Interviewer: How does a nanobody grip a site where oily rings and prolines sit beside charged side chains?

Designer: It has to cover the nonpolar surface while leaving polar groups either a partner or access to water. That is the problem on this DsbA family oxidoreductase from Acinetobacter baumannii. The structures here are computed, and every verdict on binding is a prediction from a modelled interface, not a measurement.

Interviewer: The target sequence is: MEVLNTLTTINSRVKLRVWIDFICPFCLIGKELISNAIDGLNVDIEWVPFELREYPVPTLRPEDEYLPKIWKQSVYPIAKQLGVDIRLPTISPQPYTRNAFLLFYHAINHNKGDEYIDITLRKFFQKNQDIGVIYAELSGDFPLGDSRQPIYKSLRPFDLVS

The starting nanobody is: QVQLQESGGGLVQAGGSLRLSCAASGSLSSDNIMGWYRQAPGKEREFVATITTSGTAYYADSVKGRFTISRDNAKNTVYLQMNSLKPEDTAVYYCAVTQPTGFNPFLLRVYWGQGTQVTVSS

Modelled complex:
């Protein structure tokens, strides 16, 4: 695992790597916090995909005991303190995120990576949308299944899991 | 570390029944999910059924009404009662325990058994 704050300074510019998954509520909260903290600084952020639950690992269900417990204990208190609008989605089971990540790499190639992450996190945590299904709608300019499908299949393995 | 031992597989005629068992040992979280998955030749491993420590069960559509999952928390053992078996149920059945890792409550780890063969003849 590389939670590496790689500080590369040429003329005071800094690079920060952040591992994310779209079903992690701390990713939305953390993105808000980081954006505020680096406003006006020479800091570049590299968002790195990390599947919390890679198929066939079972995902979690909001109607079971575990998710509401963790959200009550950890997520809601922090979100309230930081003024972040976030809710436990009712989508059950929570979606696998592999296809959302494949589309993210497509968005990066068009310089829309940060916007894609922000929109996808908010669709899940603020708009209660199933991001395992609706990612094609989110990427209207970059539809899943275009002529670049083979590129999507090859982007994930070694760069994302090591 | 969690170790899993499946038993109960075998050959059965269509319409018959089998009962699978899986005993888990090692460091089990109180928030674990036990389940059964299966893999037919040339296919991806697929979900069959899961059960939480509180006894809440979920089933794949293809097995609803025919399969029943249950667990004995005192023995850390999960069972799959398979009735009205069809040739399409032929697969290696894997027991699984899924639980949080502890440092990130949203990250799950799965432990797999070695698998047990179920063959349903027509």
């Amino acid at each position: 695992m590389e939670v590496l704050n790689t500080l590369t300074t040429i003329n005071s510019r800094v690079k920060l790597r952040v591992w994310i998954d779209f079903i992690c509520p701390f990713c939305l909260i953390g993105k808000e916090l980081i954006s505020n903290a680096i406003d006006g600084l020479n800091v570049d952020i590299e968002w790195v995909p990390f599947e919390l639950r890679e198929y066939p690992v079972p995902t979690l269900r909001p109607e079971d005991e575990y998710l509401p417990k963790i959200w009550k204990q950890s997520v809601y208190p922090i979100a309230k303190q930081l003024g972040v609008d976030i809710r436990l989605p009712t989508i059950s089971p929570q979606p696998y995120t592999r296809n959302a990540f494949l589309l993210f790499y497509h968005a990066i190639n068009h310089n829309k990576g940060d916007e894609y992450i922000d929109i996808t996190l908010r669709k899940f945590f603020q708009k209660n949308q199933d991001i395992g299904v609706i990612y094609a709608e989110l990427s209207g300019d970059f539809p899943l299944g275009d002529s670049r499908q083979p590129i999507y299949k090859s982007l994930r393995p070694f760069d994302l899991v090591s | 570390q969690v170790q899993l031992q499946e038993s109960g597989g075998g050959l059965v005629q269509a319409g018959g029944s089998l009962r699978l068992s899986c005993a888990a040992s090692g460091s089990l979280s109180s928030d674990n999910i036990m389940g059964w998955y299966r893999q037919a030749p040339g296919k991806e491993r697929e979900f069959v059924a899961t059960i939480t420590t509180s006894g809440t069960a979920y089933y794949a559509d293809s097995v609803k009404g025919r399969f029943t999952i249950s667990r004995d928390n005192a023995k850390n053992t999960v069972y799959l009662q398979m009735n009205s078996l069809k040739p399409e149920d032929t697969a290696v059945y894997y027991c699984a325990v899924t639980q949080p890792t502890g440092f990130n409550p949203f990250l799950l780890r799965v432990y797999w058994g070695q698998g047990t063969q179920v063959t349903v003849s027509s």

Numbering each chain sequentially, without an antibody scheme, what touches what?

Designer: The binder's CDR3 sets F106 among target residues P25, F26, L67, I70, W71 and V75. In CDR1, D31 forms a salt bridge with target K69, and in CDR2, Y58 hydrogen-bonds to target D64. Framework residues meet the target's Y55 to P58 loop.

Interviewer: Describe the predicted binding consequence of the binder mutation V110F.

Designer: Decline. In CDR3, V110 rests against target V57. Phenylalanine also reaches P58, but binder T98 and W112 lose their contacts with that loop, so the ring may be crowding its neighbours out.

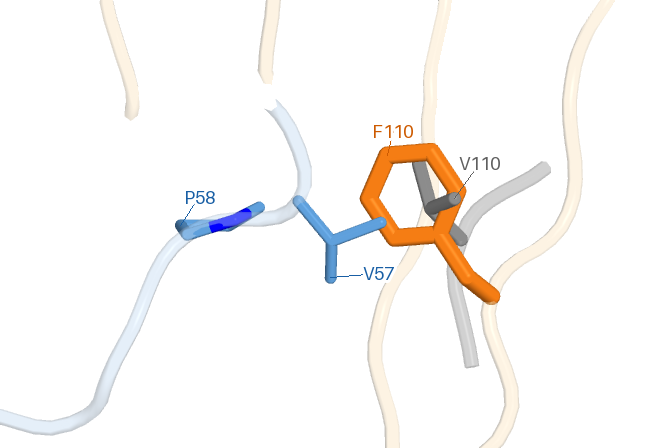
V110F beside target V57 and P58, with the old side chain gray, the new one orange and target residues blue. Throughout, dashed lines are the polar contacts of just the one model drawn; only those that persist from model to model count as bonds in the text.

Interviewer: How does F106Y change predicted affinity?

Designer: It probably raises it, and this mutant becomes the running best. The pose shifts, and the ring keeps target P25, F26, L67 and I70, adds C24 and L52, and leaves V75. A hydrogen bond to target W71 replaces a backbone bond to R53, suggesting that this oily pocket accommodates a hydroxyl. Binder F47 and T50 also settle against target P58.

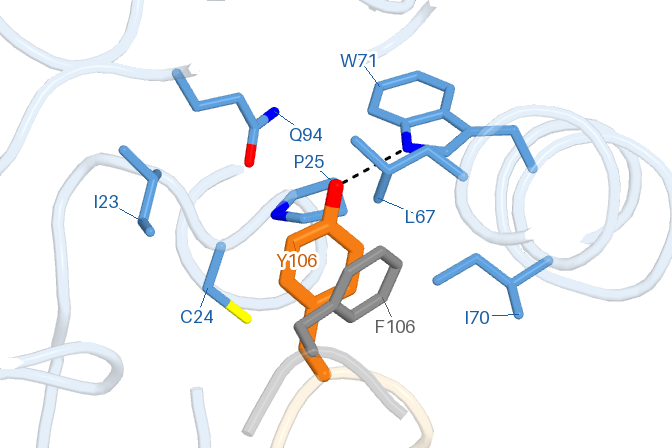
F106Y among target I23, C24, P25, L67, I70 and W71.

Interviewer: True or false: compared with the running best, I33D with N104S changes binding very little.

Designer: False; predicted binding deteriorates. I33 in CDR1 only grazes target L60, and aspartate finds no steady partner. Position 104 in CDR3 brushes target F26 either way. Elsewhere, binder T50 leaves target P58, and binder S54 loses its hydrogen bond to target E65. Neither mutation can be blamed alone.

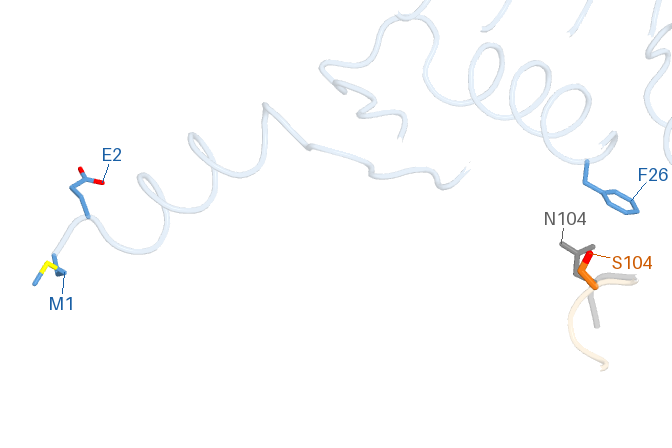
N104S near target M1, E2 and F26.

Interviewer: Would V110Y be considered affinity-maturing?

Designer: No, it is predicted to erode affinity. Tyrosine keeps valine's contact with target V57 and adds a hydrogen bond to the backbone of L52, so the contacts don't explain the decline. Both aromatic replacements fare worse here, which hints at a size limit.

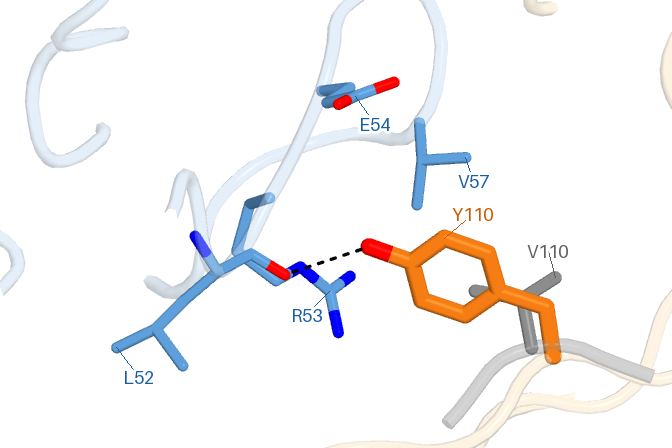
V110Y with target L52, R53, E54 and V57.

Interviewer: True or false: the T98Y mutant would outperform the running best.

Designer: False, it is predicted to underperform badly. T98 in CDR3 only skims target V57. Tyrosine lies against target P58, but framework Y37 and F47 lose contacts along that loop. The new ring plausibly disturbs packing that is worth more than its own.

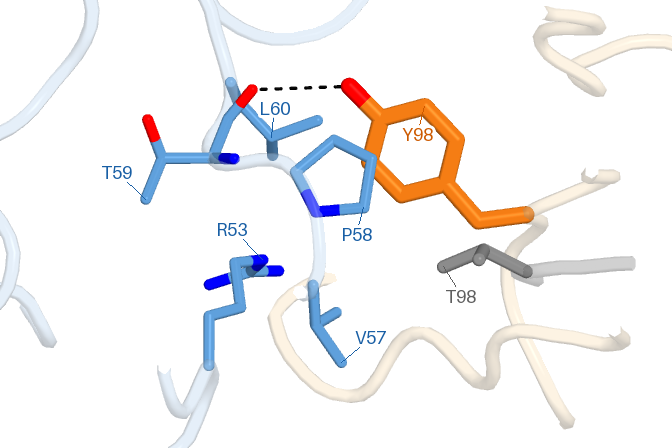
T98Y beside target R53, V57, P58 and L60.

Interviewer: Should I expect Y58H with P105A to boost binding?

Designer: No, expect a decline. Histidine preserves tyrosine's contacts with target R61 and D64 and adds E63. In CDR3, alanine keeps proline's backbone hydrogen bond to target Y66 but loses F26. Binder Y37, F47 and T50 also shed contacts at target V57 and P58. The two mutations' effects can't be separated.

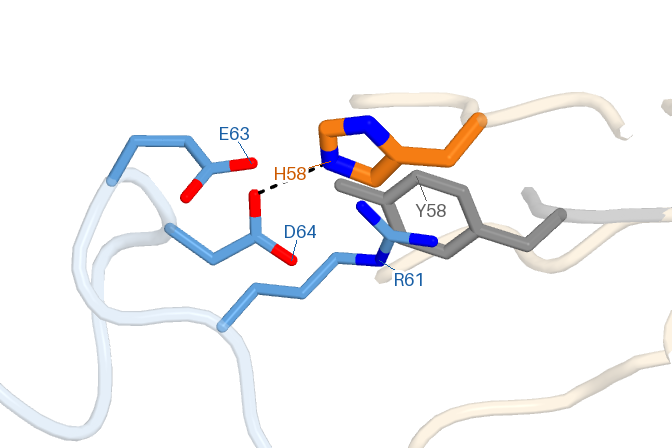
Y58H with target R61, E63 and D64.

Interviewer: What is predicted for binding with P105Y?

Designer: Decline, and a steep one. Tyrosine retains the bond to target Y66 and the contact with I70, but trades F26 for S74, while framework contacts at target V57 and P58 fall away. Proline's compact, rigid ring may help hold CDR3 in shape.

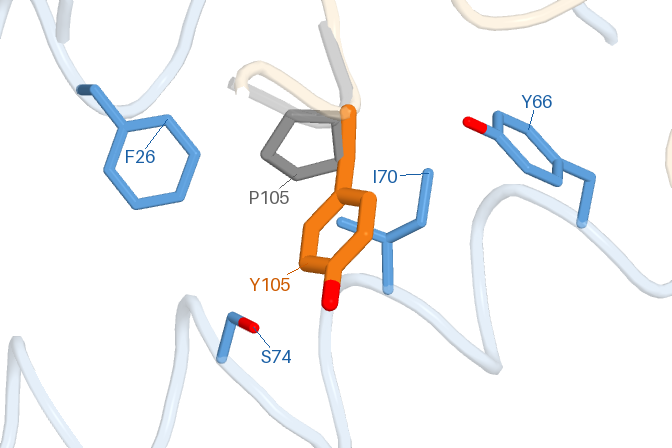
P105Y among target F26, Y66, I70 and S74.

Interviewer: How does D31W change affinity?

Designer: The prediction is a large drop. Tryptophan still touches target Y66, adds L60 and hydrogen-bonds to E65, but the salt bridge to K69 is gone. Binder Y37 and F47 also come off target P58. The added bulk apparently cannot repay those losses.

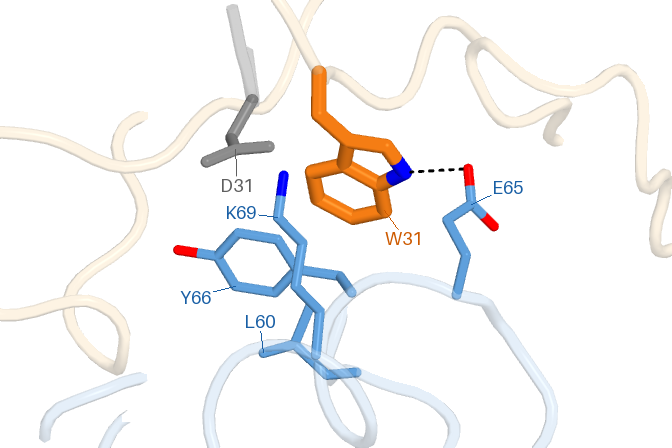
D31W with target L60, E65, Y66 and K69.

Interviewer: True or false: Y106L changes binding very little.

Designer: False; modelled binding deteriorates sharply. Leucine keeps target P25, F26 and I70 and recovers the backbone bond to R53, but loses C24, L52, L67 and the hydrogen bond to W71. Being hydrophobic seems insufficient for this pocket.

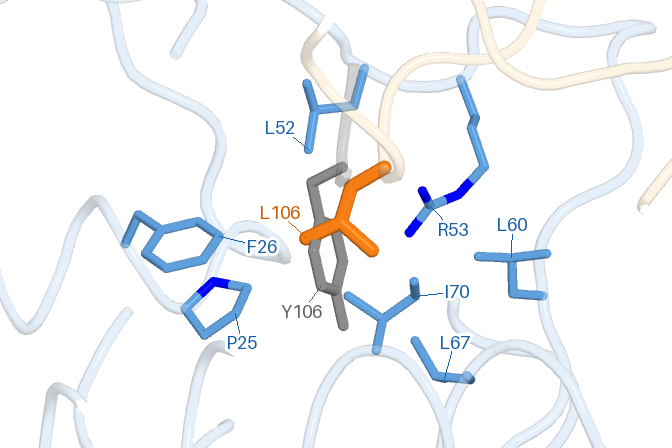
Y106L among target P25, F26, L52, R53, L67 and I70.

Interviewer: Would P105G with Y106T mature affinity?

Designer: No, the pair severely erodes predicted affinity, and the pose shifts. Glycine keeps only the backbone bond to target Y66, while threonine reaches just F26 and I70, with no bond to W71. A floppier loop and an underfilled pocket could both contribute.

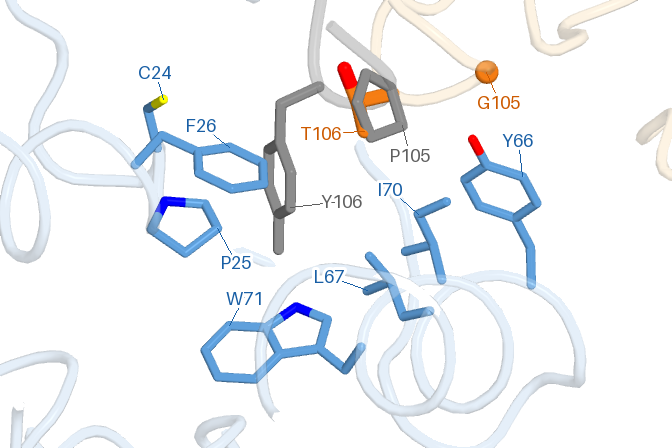
P105G and Y106T with target P25, F26, Y66, I70 and W71.

Interviewer: True or false: the mutant with P105L and Y106W would outperform the running best.

Designer: False, it is expected to fall far short. The pose moves, and leucine loses proline's contact with target F26. Tryptophan lies against target W71 and V75 but lacks tyrosine's hydrogen bond to W71 and its contacts with C24, L52 and L67. Framework packing suffers too, and either mutation could be responsible.

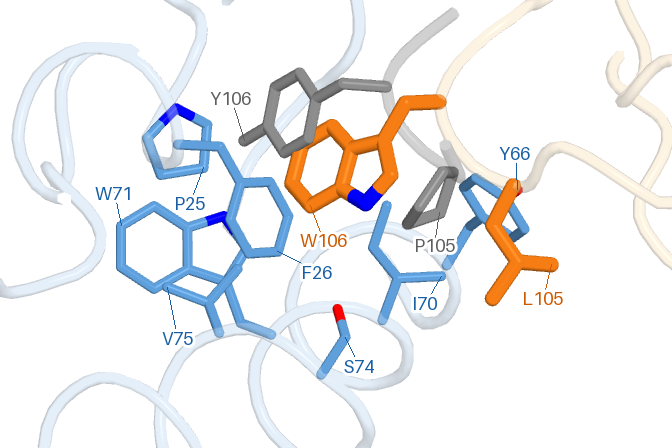
P105L and Y106W with target F26, Y66, I70, W71 and V75.

Interviewer: Should I expect T98E with L108F to boost binding?

Designer: Yes, a boost is predicted, and both join F106Y in the running best. Where threonine hardly engages the target, glutamate forms a salt bridge with its R53. Also in CDR3, F108 gives up leucine's contacts with target R53 and L60 and keeps Y66. Binder Y106 gains target I23, though binder V110 and W112 leave target V57. The charge pair is an attractive explanation, but no mutant isolates it.

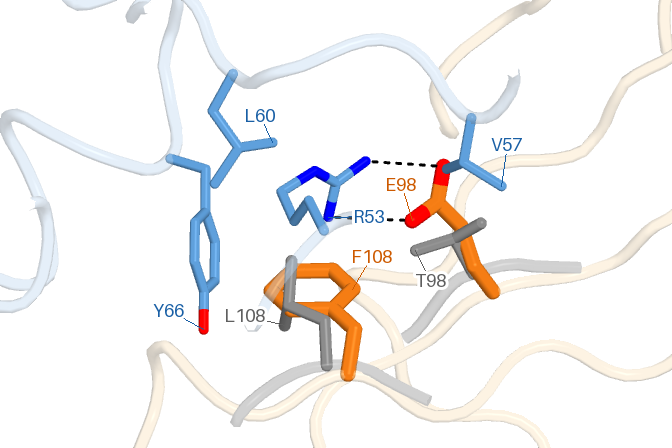
T98E and L108F with target R53, V57, L60 and Y66.

Interviewer: Give me a verdict on the predicted effect of Y106L with F108N.

Designer: Decline. Asparagine exchanges the contact with target Y66 for a hydrogen bond to R53, and the pose shifts. Leucine loses target I23, C24, L67 and the bond to W71. Its earlier showing alone makes Y106L a likely contributor, while the effect of F108N stays unresolved.

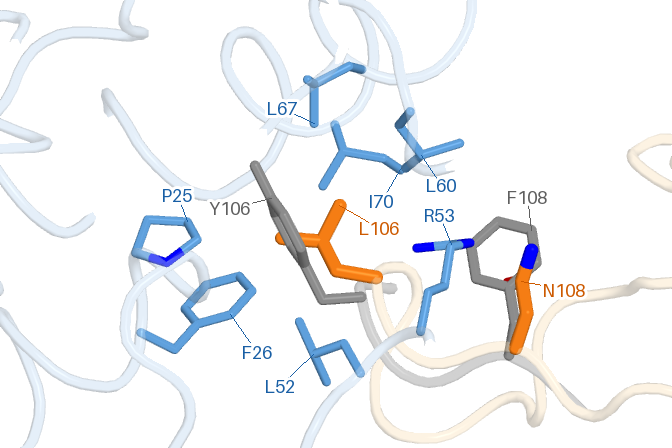
Y106L and F108N among target P25, F26, R53, L67 and I70.

Interviewer: How does Y59L change computed affinity?

Designer: It probably leaves it about the same, and the running best stands. Y59 in CDR2 merely brushes target V161, and leucine makes no lasting contact, so there seems little to lose.

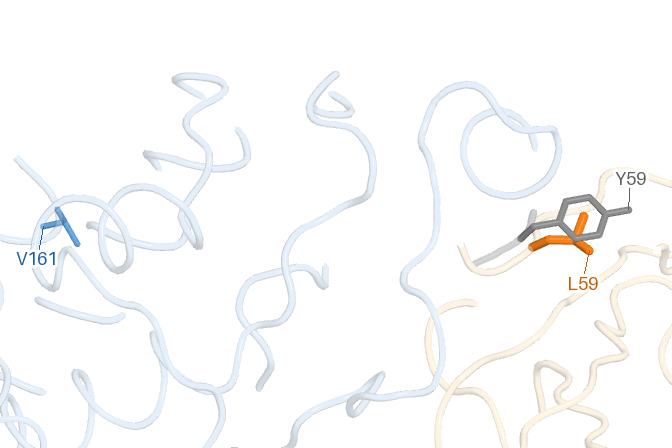
Y59L near target V161.

Interviewer: True or false: compared with the running best, T50E changes binding very little.

Designer: True, as modelled, and it isn't carried forward. Either side chain at this CDR2 position leans on target P58, and the added charge gains no salt bridge.

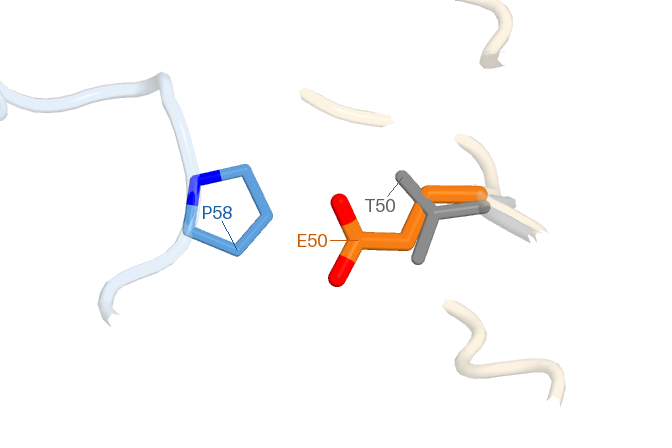
T50E beside target P58.

Interviewer: Which design comes out best overall?

Designer: The one carrying F106Y, T98E and L108F. It is predicted to bind far better than the start, with a confidently modelled interface. Its sequence is: QVQLQESGGGLVQAGGSLRLSCAASGSLSSDNIMGWYRQAPGKEREFVATITTSGTAYYADSVKGRFTISRDNAKNTVYLQMNSLKPEDTAVYYCAVEQPTGFNPYLFRVYWGQGTQVTVSS

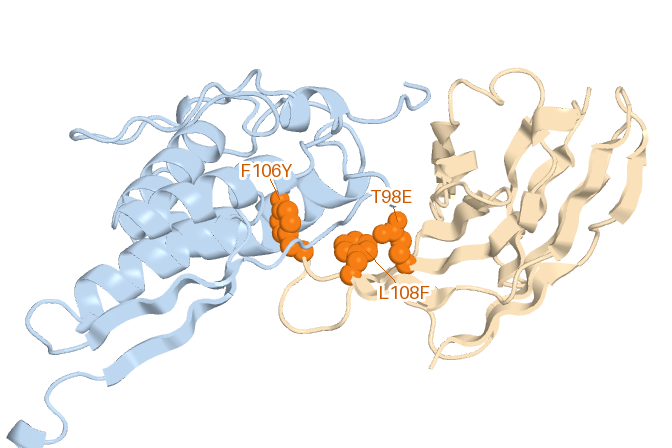
The final complex, with the target pale blue, the binder pale orange and side chains that differ from the start as orange spheres.

Interviewer: So what does this target want from a binder?

Designer: The predictions favor tyrosine at binder position 106, filling the pocket around target P25, F26 and I70 and hydrogen-bonding to W71, with proline before it at 105. They favor E98 and F108 as a pair, facing target R53 and Y66 respectively, and aspartate at 31 opposite target K69. The best model also keeps binder Y58 on target D64 and binder L107 on target F50 and L52, though neither position is varied alone.

They disfavor aromatic rings at 110, tyrosine at 98 or 105, tryptophan at 31 and leucine at 106. Many of the poorer mutants loosen the hold of binder Y37 and F47 on the target's P56 to P58 stretch, so avoid buying a new contact at the cost of that framework packing.